# Fitting a helical minibinder to a bacterial ester cyclase

How do you grip a surface that is greasy in one place and polar right beside it? This site on a bacterial ester cyclase mixes hydrophobic side chains with charges, amides and exposed backbone. A binder has to cover the grease without leaving polar groups buried and unpaired.

Here is the target: MQDEYLDDTPGARKDLFRRLIELYALGDVDALRPLVAADYVGHTAAGDRDWAEFRQSILNFHQIFEYAPDSFIVEDQFVEGDKVATRMTAHVRSRETGEAMTMIGINLAVIRGGQIREEWNTWEMVGSPAKDGEGAADNASLSVRGASTSG

And our starting binder: MSEAKKKIKKKKKALEYIAKHSPDLSELAKELIERLDELEKKDDDFEEARAAVQKYLMIINEGAGKIDEKKIKEIMKILVQ

Structure prediction before any mutation:
């Protein structure tokens, strides 16, 4: 019979990714760990990361930004095989300035056996609604490493 | 002199640290330093300098896990302001 079981249905893969971003919003890296494969690789605009680096980036961001349990909104999601594509928005608040900030993200994740094994993501900070008119994210002026690698 | 220029200089120092200690972020950090240099020379509004750096905070943080935890926390606080 299939080695695809409760953890490997399309619904379970979508649910796993939603759980990952919920735990990210909570900053609960201990709860995240069992959902991340031992051989995990995250591909970002700033290079590839392993779990230790991913964990540290979550903790860093939680020191700078305040997240709510509903900070992440899944705008669109679909599954093909073991890959989950998710388009999402994140709403956070800067702890230093009190400023509300919005990020848009696209993620492609390989999810098998109840774990994320590999992902590509890109994130973009869009303009702050509370500050002077920076045009909508003037992201054409600077290049980041690996345009094909998510950030 | 001006508070804006002092804040821009703090951001440049933080980016210099990133450029030196994160190979993956080095080019981005150098580009942002050059942008801040241009803004500082033109005596431009601090808000434009702030926006230029804020645009890339997610990317910088994603590469920051390779930098000492205590140091990157200090750096990110400077860059977000």
């Amino acid at each position: 019979m299939q080695d695809e079981y409760l953890d490997d249905t399309p619904g379970a893969r979508k649910d796993l990714f939603r759980r990952l971003i919920e735990l990210y919003a909570l900053g609960d890296v201990d709860a995240l760990r069992p959902l991340v494969a031992a051989d995990y690789v995250g591909h970002t605009a700033a290079g590839d990361r392993d779990w230790a680096e991913f964990r540290q980036s979550i903790l860093n961001f939680h020191q700078i930004f305040e997240y709510a349990p509903d900070s992440f909104i899944v705008e669109d999601q679909f599954v093909e095989g073991d890959k989950v594509a998710t388009r999402m928005t994140a709403h956070v608040r800067s702890r230093e300035t009190g400023e509300a900030m919005t990020m848009i993200g696209i993620n492609l994740a390989v999810i098998r056996g109840g774990q994320i094994r590999e992902e590509w993501n890109t994130w973009e900070m869009v303009g702050s609604p509370a500050k002077d008119g920076e045009g909508a994210a003037d992201n054409a002026s600077l290049s980041v490493r690996g345009a094909s690698t998510s950030g | 002199m001006s508070e804006a220029k002092k804040k821009i200089k703090k951001k440049k120092k933080a980016l210099e640290y990133i450029a030196k200690h994160s190979p993956d972020l080095s080019e981005l950090a150098k580009e942002l330093i050059e942008r801040l240099d241009e803004l500082e020379k033109k005596d431009d509004d601090f808000e434009e300098a702030r926006a230029a750096v804020q645009k890339y905070l997610m990317i910088i943080n994603e590469g920051a896990g390779k930098i000492d935890e205590k140091k990157i926390k200090e750096i990110m606080k400077i860059l977000v302001q």

Every structure and binding effect here is computed, not measured.

At the start, the binder relies mainly on helices 3 and 4. Its M58 rests on target W123, its R50 forms a salt bridge with target E99, and its M76 lies against target I64. Replacements are always in the binder, and each round is compared with the running best, initially this design.

## Round 1: D24→E/E69→F

With D24→E/E69→F, the predicted verdict is much weaker binding. D24 in helix 2 grazes target A46, and E69 in helix 4 rests on target Q56. Phenylalanine may suit that polar neighbour poorly, but the variant has no reliable pose to inspect.

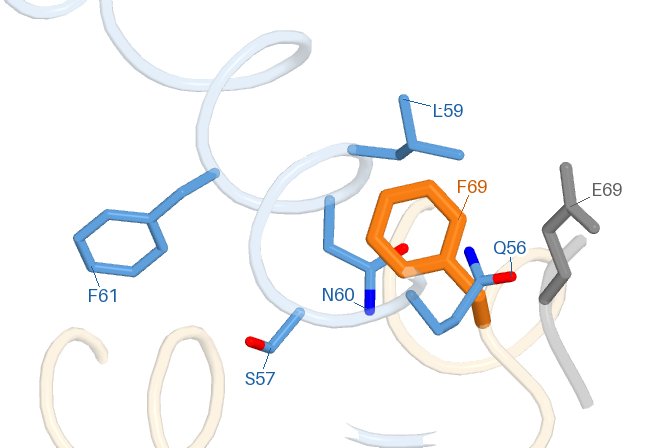
E69→F on the earlier pose, with the old side chain gray, the new one orange, and target residues including Q56 and N60 blue. Throughout, dashed lines are the polar contacts of just the one model drawn; some don't hold up in repeat predictions, and the text doesn't count them.

## Round 2: E47→D/G63→T

The short version for E47→D/G63→T: likely far worse binding. In helix 3, E47 has no stable partner, while G63 brushes target A46. The variant cannot be placed confidently, perhaps because threonine crowds that loop.

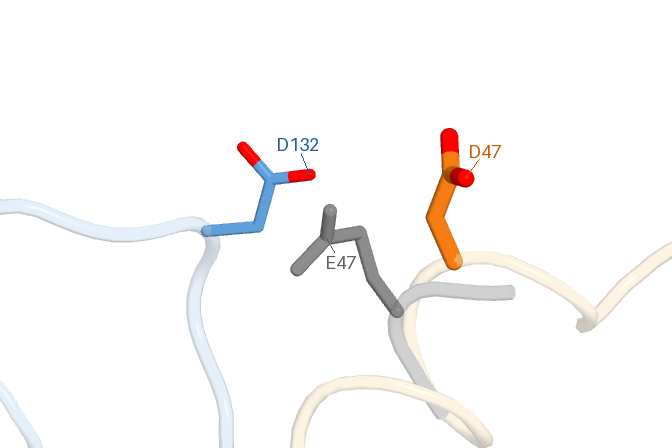
E47→D on the earlier pose, near target D132.

## Round 3: E31→L/E62→P

For E31→L/E62→P, the computed binding outlook is strongly negative. E31 in helix 2 makes no lasting contact, but E62 sits against target T44. Proline may distort helix 3, which would explain why no convincing pose emerges.

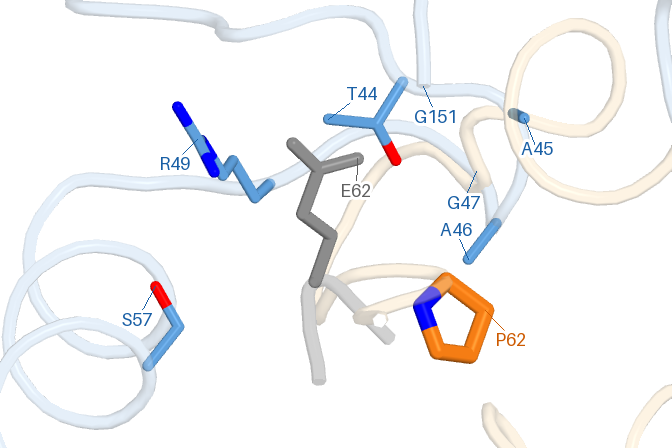
E62→P on the earlier pose, near target T44, R49 and S57.

## Round 4: K55→L/Y56→H

Per the model, K55→L/Y56→H probably lowers affinity sharply. In helix 3, K55 only skims target D138 and Y56 has no regular partner. Such sparse contacts don't explain why the pose becomes uncertain.

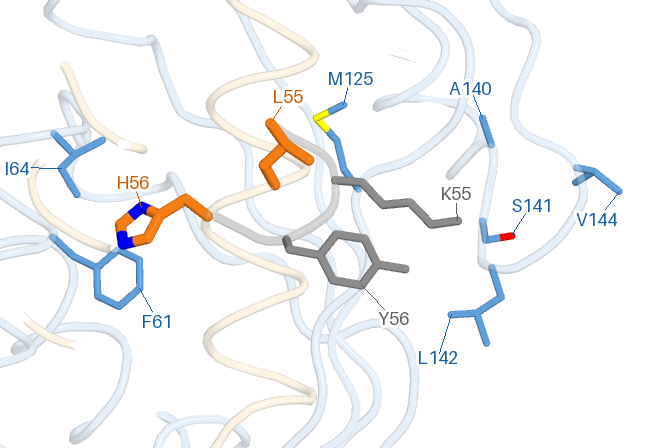
K55→L/Y56→H, with target F61, M125 and S141.

## Round 5: A64→I/Q81→K

Predicted affinity after A64→I/Q81→K is greatly reduced. A64 in helix 3 grazes target N60, and the terminal Q81 hydrogen-bonds to target E96. Either added bulk or a disturbed bond could be what unsettles the pose.

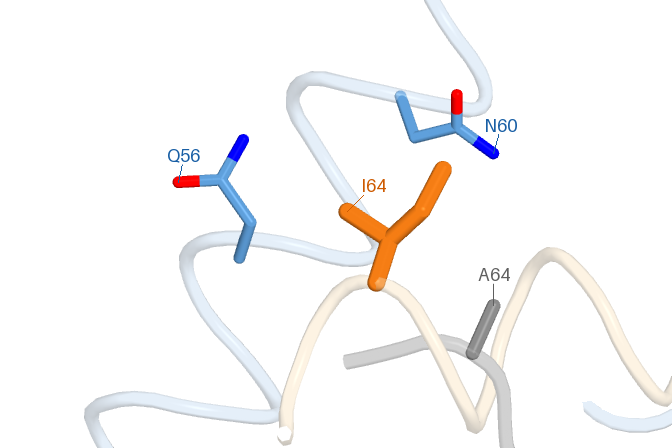
A64→I, with target Q56 and N60.

## Round 6: K55→A/K77→F

If we introduce K55→A/K77→F, the computed verdict is severely impaired binding. K55 has little contact to lose, whereas K77 in helix 4 lies against target E96. Removing positive charge near acidic residues may be costly, though no dependable pose confirms it.

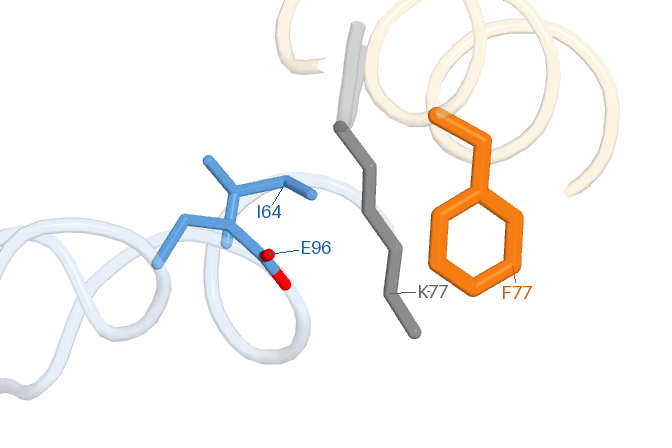
K77→F on the earlier pose, near target I64 and E96.

## Round 7: E48→Y/L57→Y

In short, E48→Y/L57→Y is expected to bind far worse. In helix 3, E48 brushes target E134, and L57 lightly meets target F61, M101 and M125. Tyrosine may fit that hydrophobic patch badly, and the variant finds no clear placement.

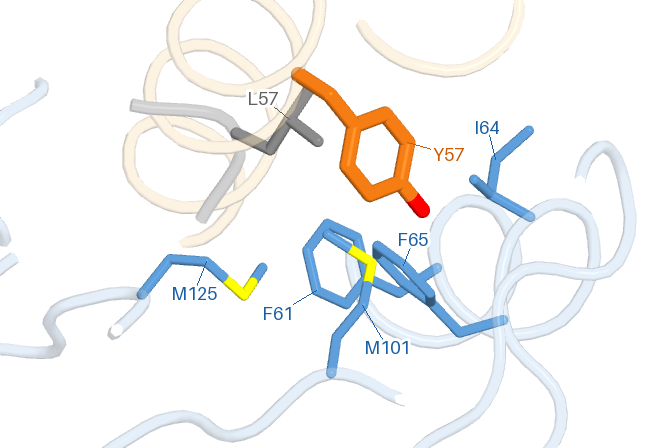
L57→Y on the earlier pose, near target F61, M101 and M125.

## Round 8: A51→N/L57→V

The modelled binding outlook for A51→N/L57→V is negative. A51, also in helix 3, has no steady partner. Valine is shorter than leucine and less comfortable in a helix, either of which might matter, but the new pose is uncertain.

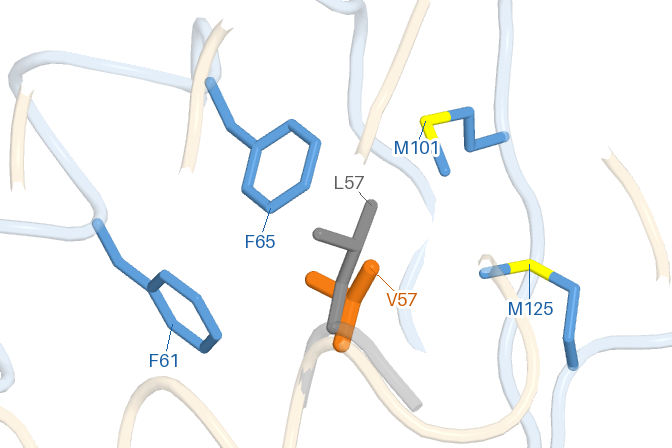
L57→V, with target F61, M101 and M125.

## Round 9: E47→P/Q81→F

According to the model, E47→P/Q81→F probably cuts affinity steeply. No trustworthy pose remains. Phenylalanine cannot reproduce glutamine's side-chain hydrogen bonding near target E96, and proline may strain helix 3.

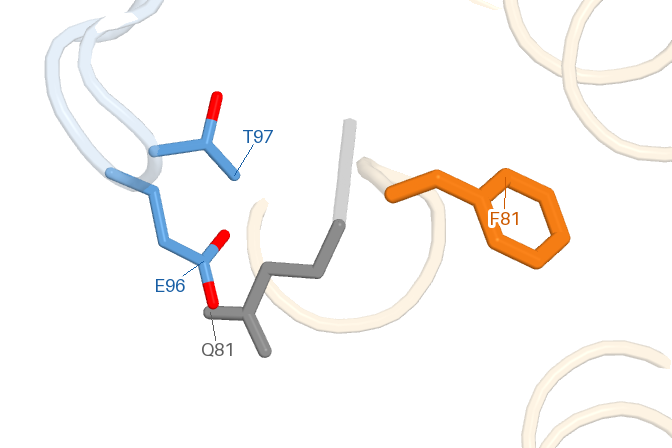
Q81→F, with target E96 and T97.

## Round 10: K66→L/V80→F

After K66→L/V80→F, computed affinity is much reduced. K66 in helix 3 bonds to the backbone of target D48 and lies along target E53, while V80 in helix 4 meets target F65 and E96. Losing lysine's bond or adding a bulky ring could explain the unresolved pose. The start remains our running best.

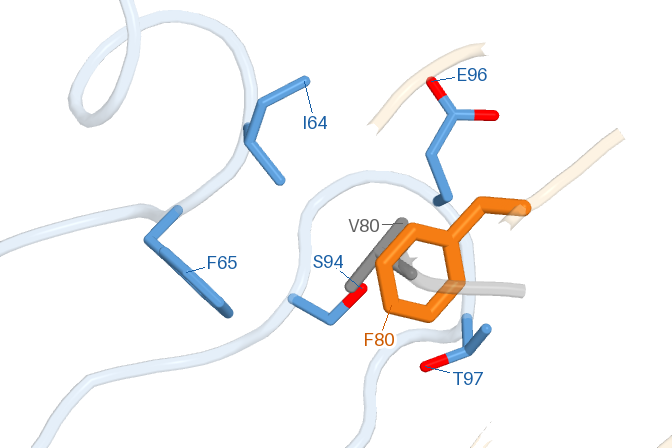
V80→F on the earlier pose, near target I64, F65 and E96.

## Round 11: A51→S/N61→L

With A51→S/N61→L, the predicted verdict is improved binding. N61 in helix 3 bonds to the backbone of target S57 and touches target F61. Leucine gives up that bond and nestles against target N60, F61, I64 and F65, suggesting that this patch prefers hydrophobic cover.

Meanwhile, S51 grazes target P129, and binder E62 gains packing against target A46 and a hydrogen bond to target S57. We cannot divide the credit, and both replacements carry forward.

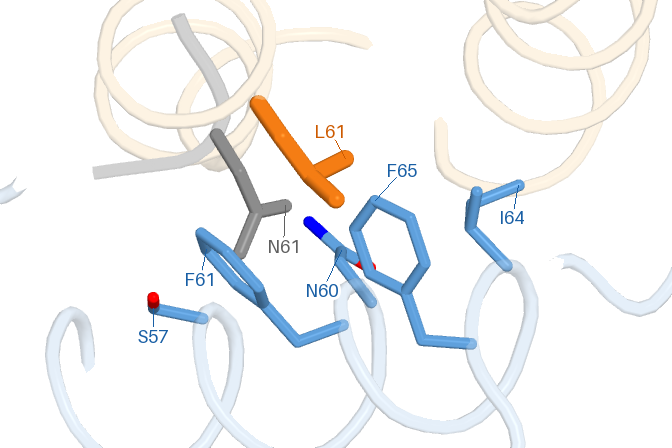
N61→L, with target N60, F61, I64 and F65.

## Round 12: D68→S/I72→N

The short version for D68→S/I72→N: likely better binding. Loop position 68 has no lasting contact before or after. In helix 4, N72 just reaches target N60, where isoleucine had no steady partner.

Elsewhere, K66 regains its backbone bond to target D48, M76 meets target N60, and I59 leaves target A46. The benefit may therefore be indirect. Both replacements stay.

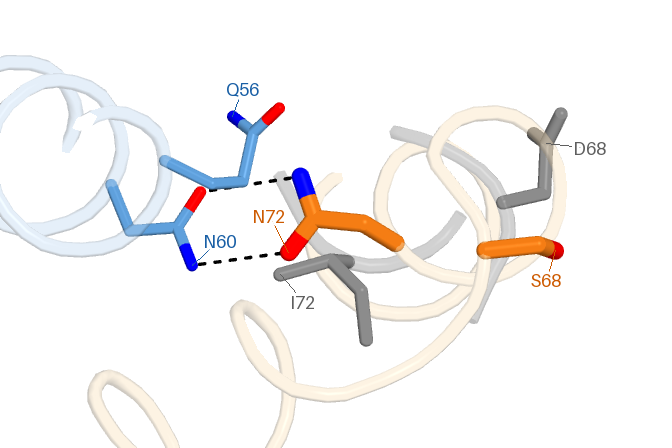
D68→S/I72→N, with the old binder laid onto the new pose near target Q56 and N60.

## Round 13: Q54→E/K55→Q

For Q54→E/K55→Q, the computed binding outlook is positive. Position 54 in helix 3 keeps target M125 and trades target P129 for M101. Where K55 had no stable contact, Q55 rests on target E124 and hydrogen-bonds to the backbone of target W123 and M125. An amide both donates and accepts, which plausibly suits an exposed strand.

The pose also shifts: binder L28 meets target A46, and the backbones of binder G65 and I67 bond to target Q56. This becomes the running best.

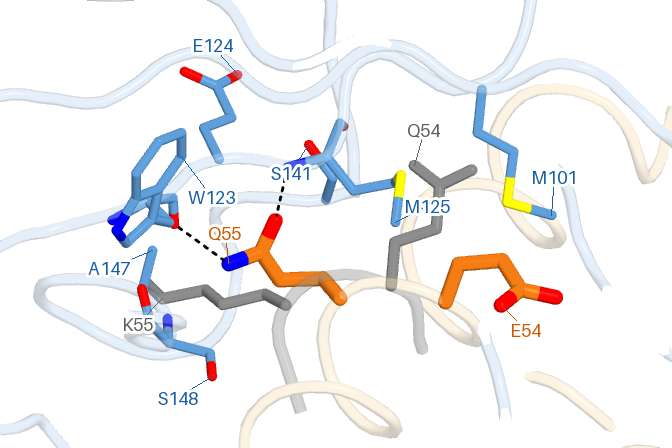
Q54→E/K55→Q, with target M101, W123, E124 and M125.

## Round 14: R35→A/E62→R

Per the model, R35→A/E62→R probably lowers affinity drastically. R35 in helix 2 has no regular partner, but E62 now forms a salt bridge with target R49 and bonds to target S57. Arginine would put like charges together, a plausible reason that no firm pose survives. Neither replacement stays.

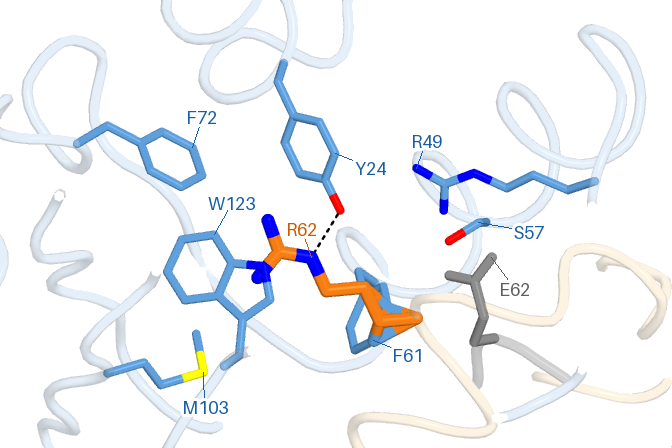
E62→R, with target R49 and S57.

## Round 15: E47→Q/N72→D

Predicted affinity after E47→Q/N72→D is greatly reduced. Position 47 loses the contact it has acquired with target K131. N72 by now rests on target Q56 and bonds to target N60, whereas aspartate, which lacks a side-chain donor, merely brushes Q56.

The backbone bonds to target Q56 also disappear, as does K66's contact with target A46. The running best stands.

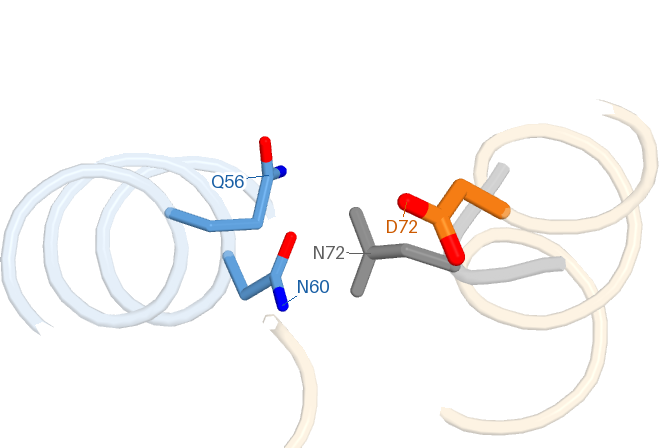
N72→D, with target Q56 and N60.

## Round 16: Y56→I/V80→L

If we introduce Y56→I/V80→L, the computed verdict is better binding. Position 56 has no steady contact either way. V80 now only skims target Q63 and I64, and the longer leucine settles against I64. That may help offset the loss of the backbone bonds from G65 and I67 to target Q56. We keep both replacements.

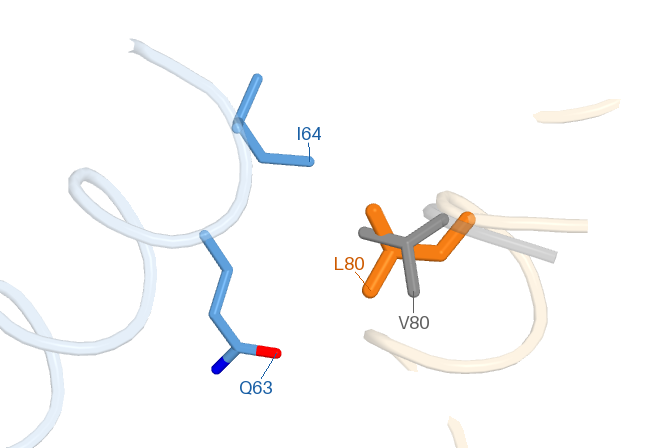
V80→L, with target Q63 and I64.

## Round 17: S51→F/N72→L

In short, S51→F/N72→L is expected to bind far worse. In the running best, S51 hydrogen-bonds to the backbone of target G127, and N72 to target N60. Neither new side chain can do that, which may be why the pose becomes unreliable. Both are discarded.

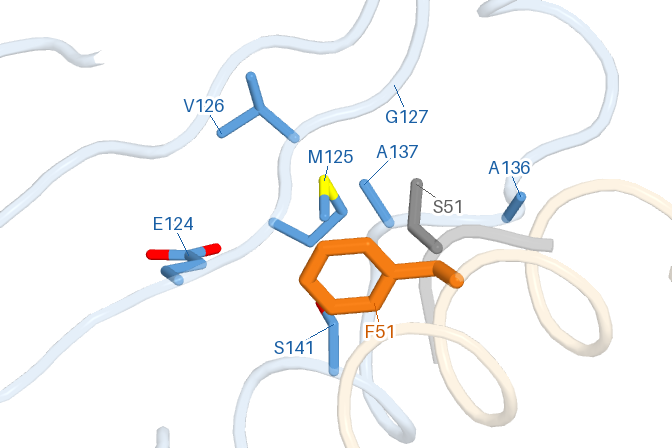
S51→F on the earlier pose, near target V126 and G127.

## A51→S/Q54→E/K55→Q/Y56→I/N61→L/D68→S/I72→N/V80→L

The overall best comes from round 16. It has a confidently modelled interface and is predicted to bind far better than the start.

Its sequence is: MSEAKKKIKKKKKALEYIAKHSPDLSELAKELIERLDELEKKDDDFEEARSAVEQILMIILEGAGKISEKKNKEIMKILLQ

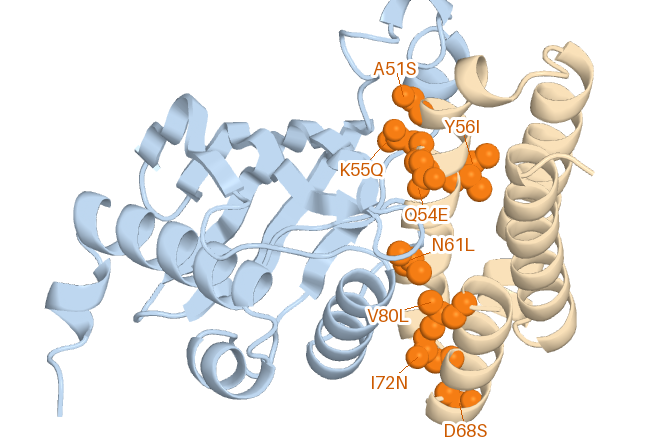
The whole final complex, target pale blue and binder pale orange, with side chains that differ from the start as orange spheres.

So what does this target want? Because replacements came in pairs, individual preferences are inferences. The predictions favor a hydrophobic centre of flexible, nonaromatic side chains: M58 against target F61, M103 and M125, L61 against target F61 and I64, and M76 and L80 against target I64. Alongside, I59 covers target A45, and E54 lies on target M101 and M125.

Around that centre, they favor matched polar groups. Small S51, the Q55 amide and K66 bond to target backbone, while N72 bonds to target N60. Binder K10, R50 and E62 form salt bridges with target E96, E99 and R49, respectively.

They disfavor proline in helix 3, positive charge at binder position 62, aspartate or leucine at 72, and aromatic rings at 51, 57 or 80. The preferred pattern is moderate hydrophobic bulk where the target is greasy, with hydrogen bonds and opposite charges around it.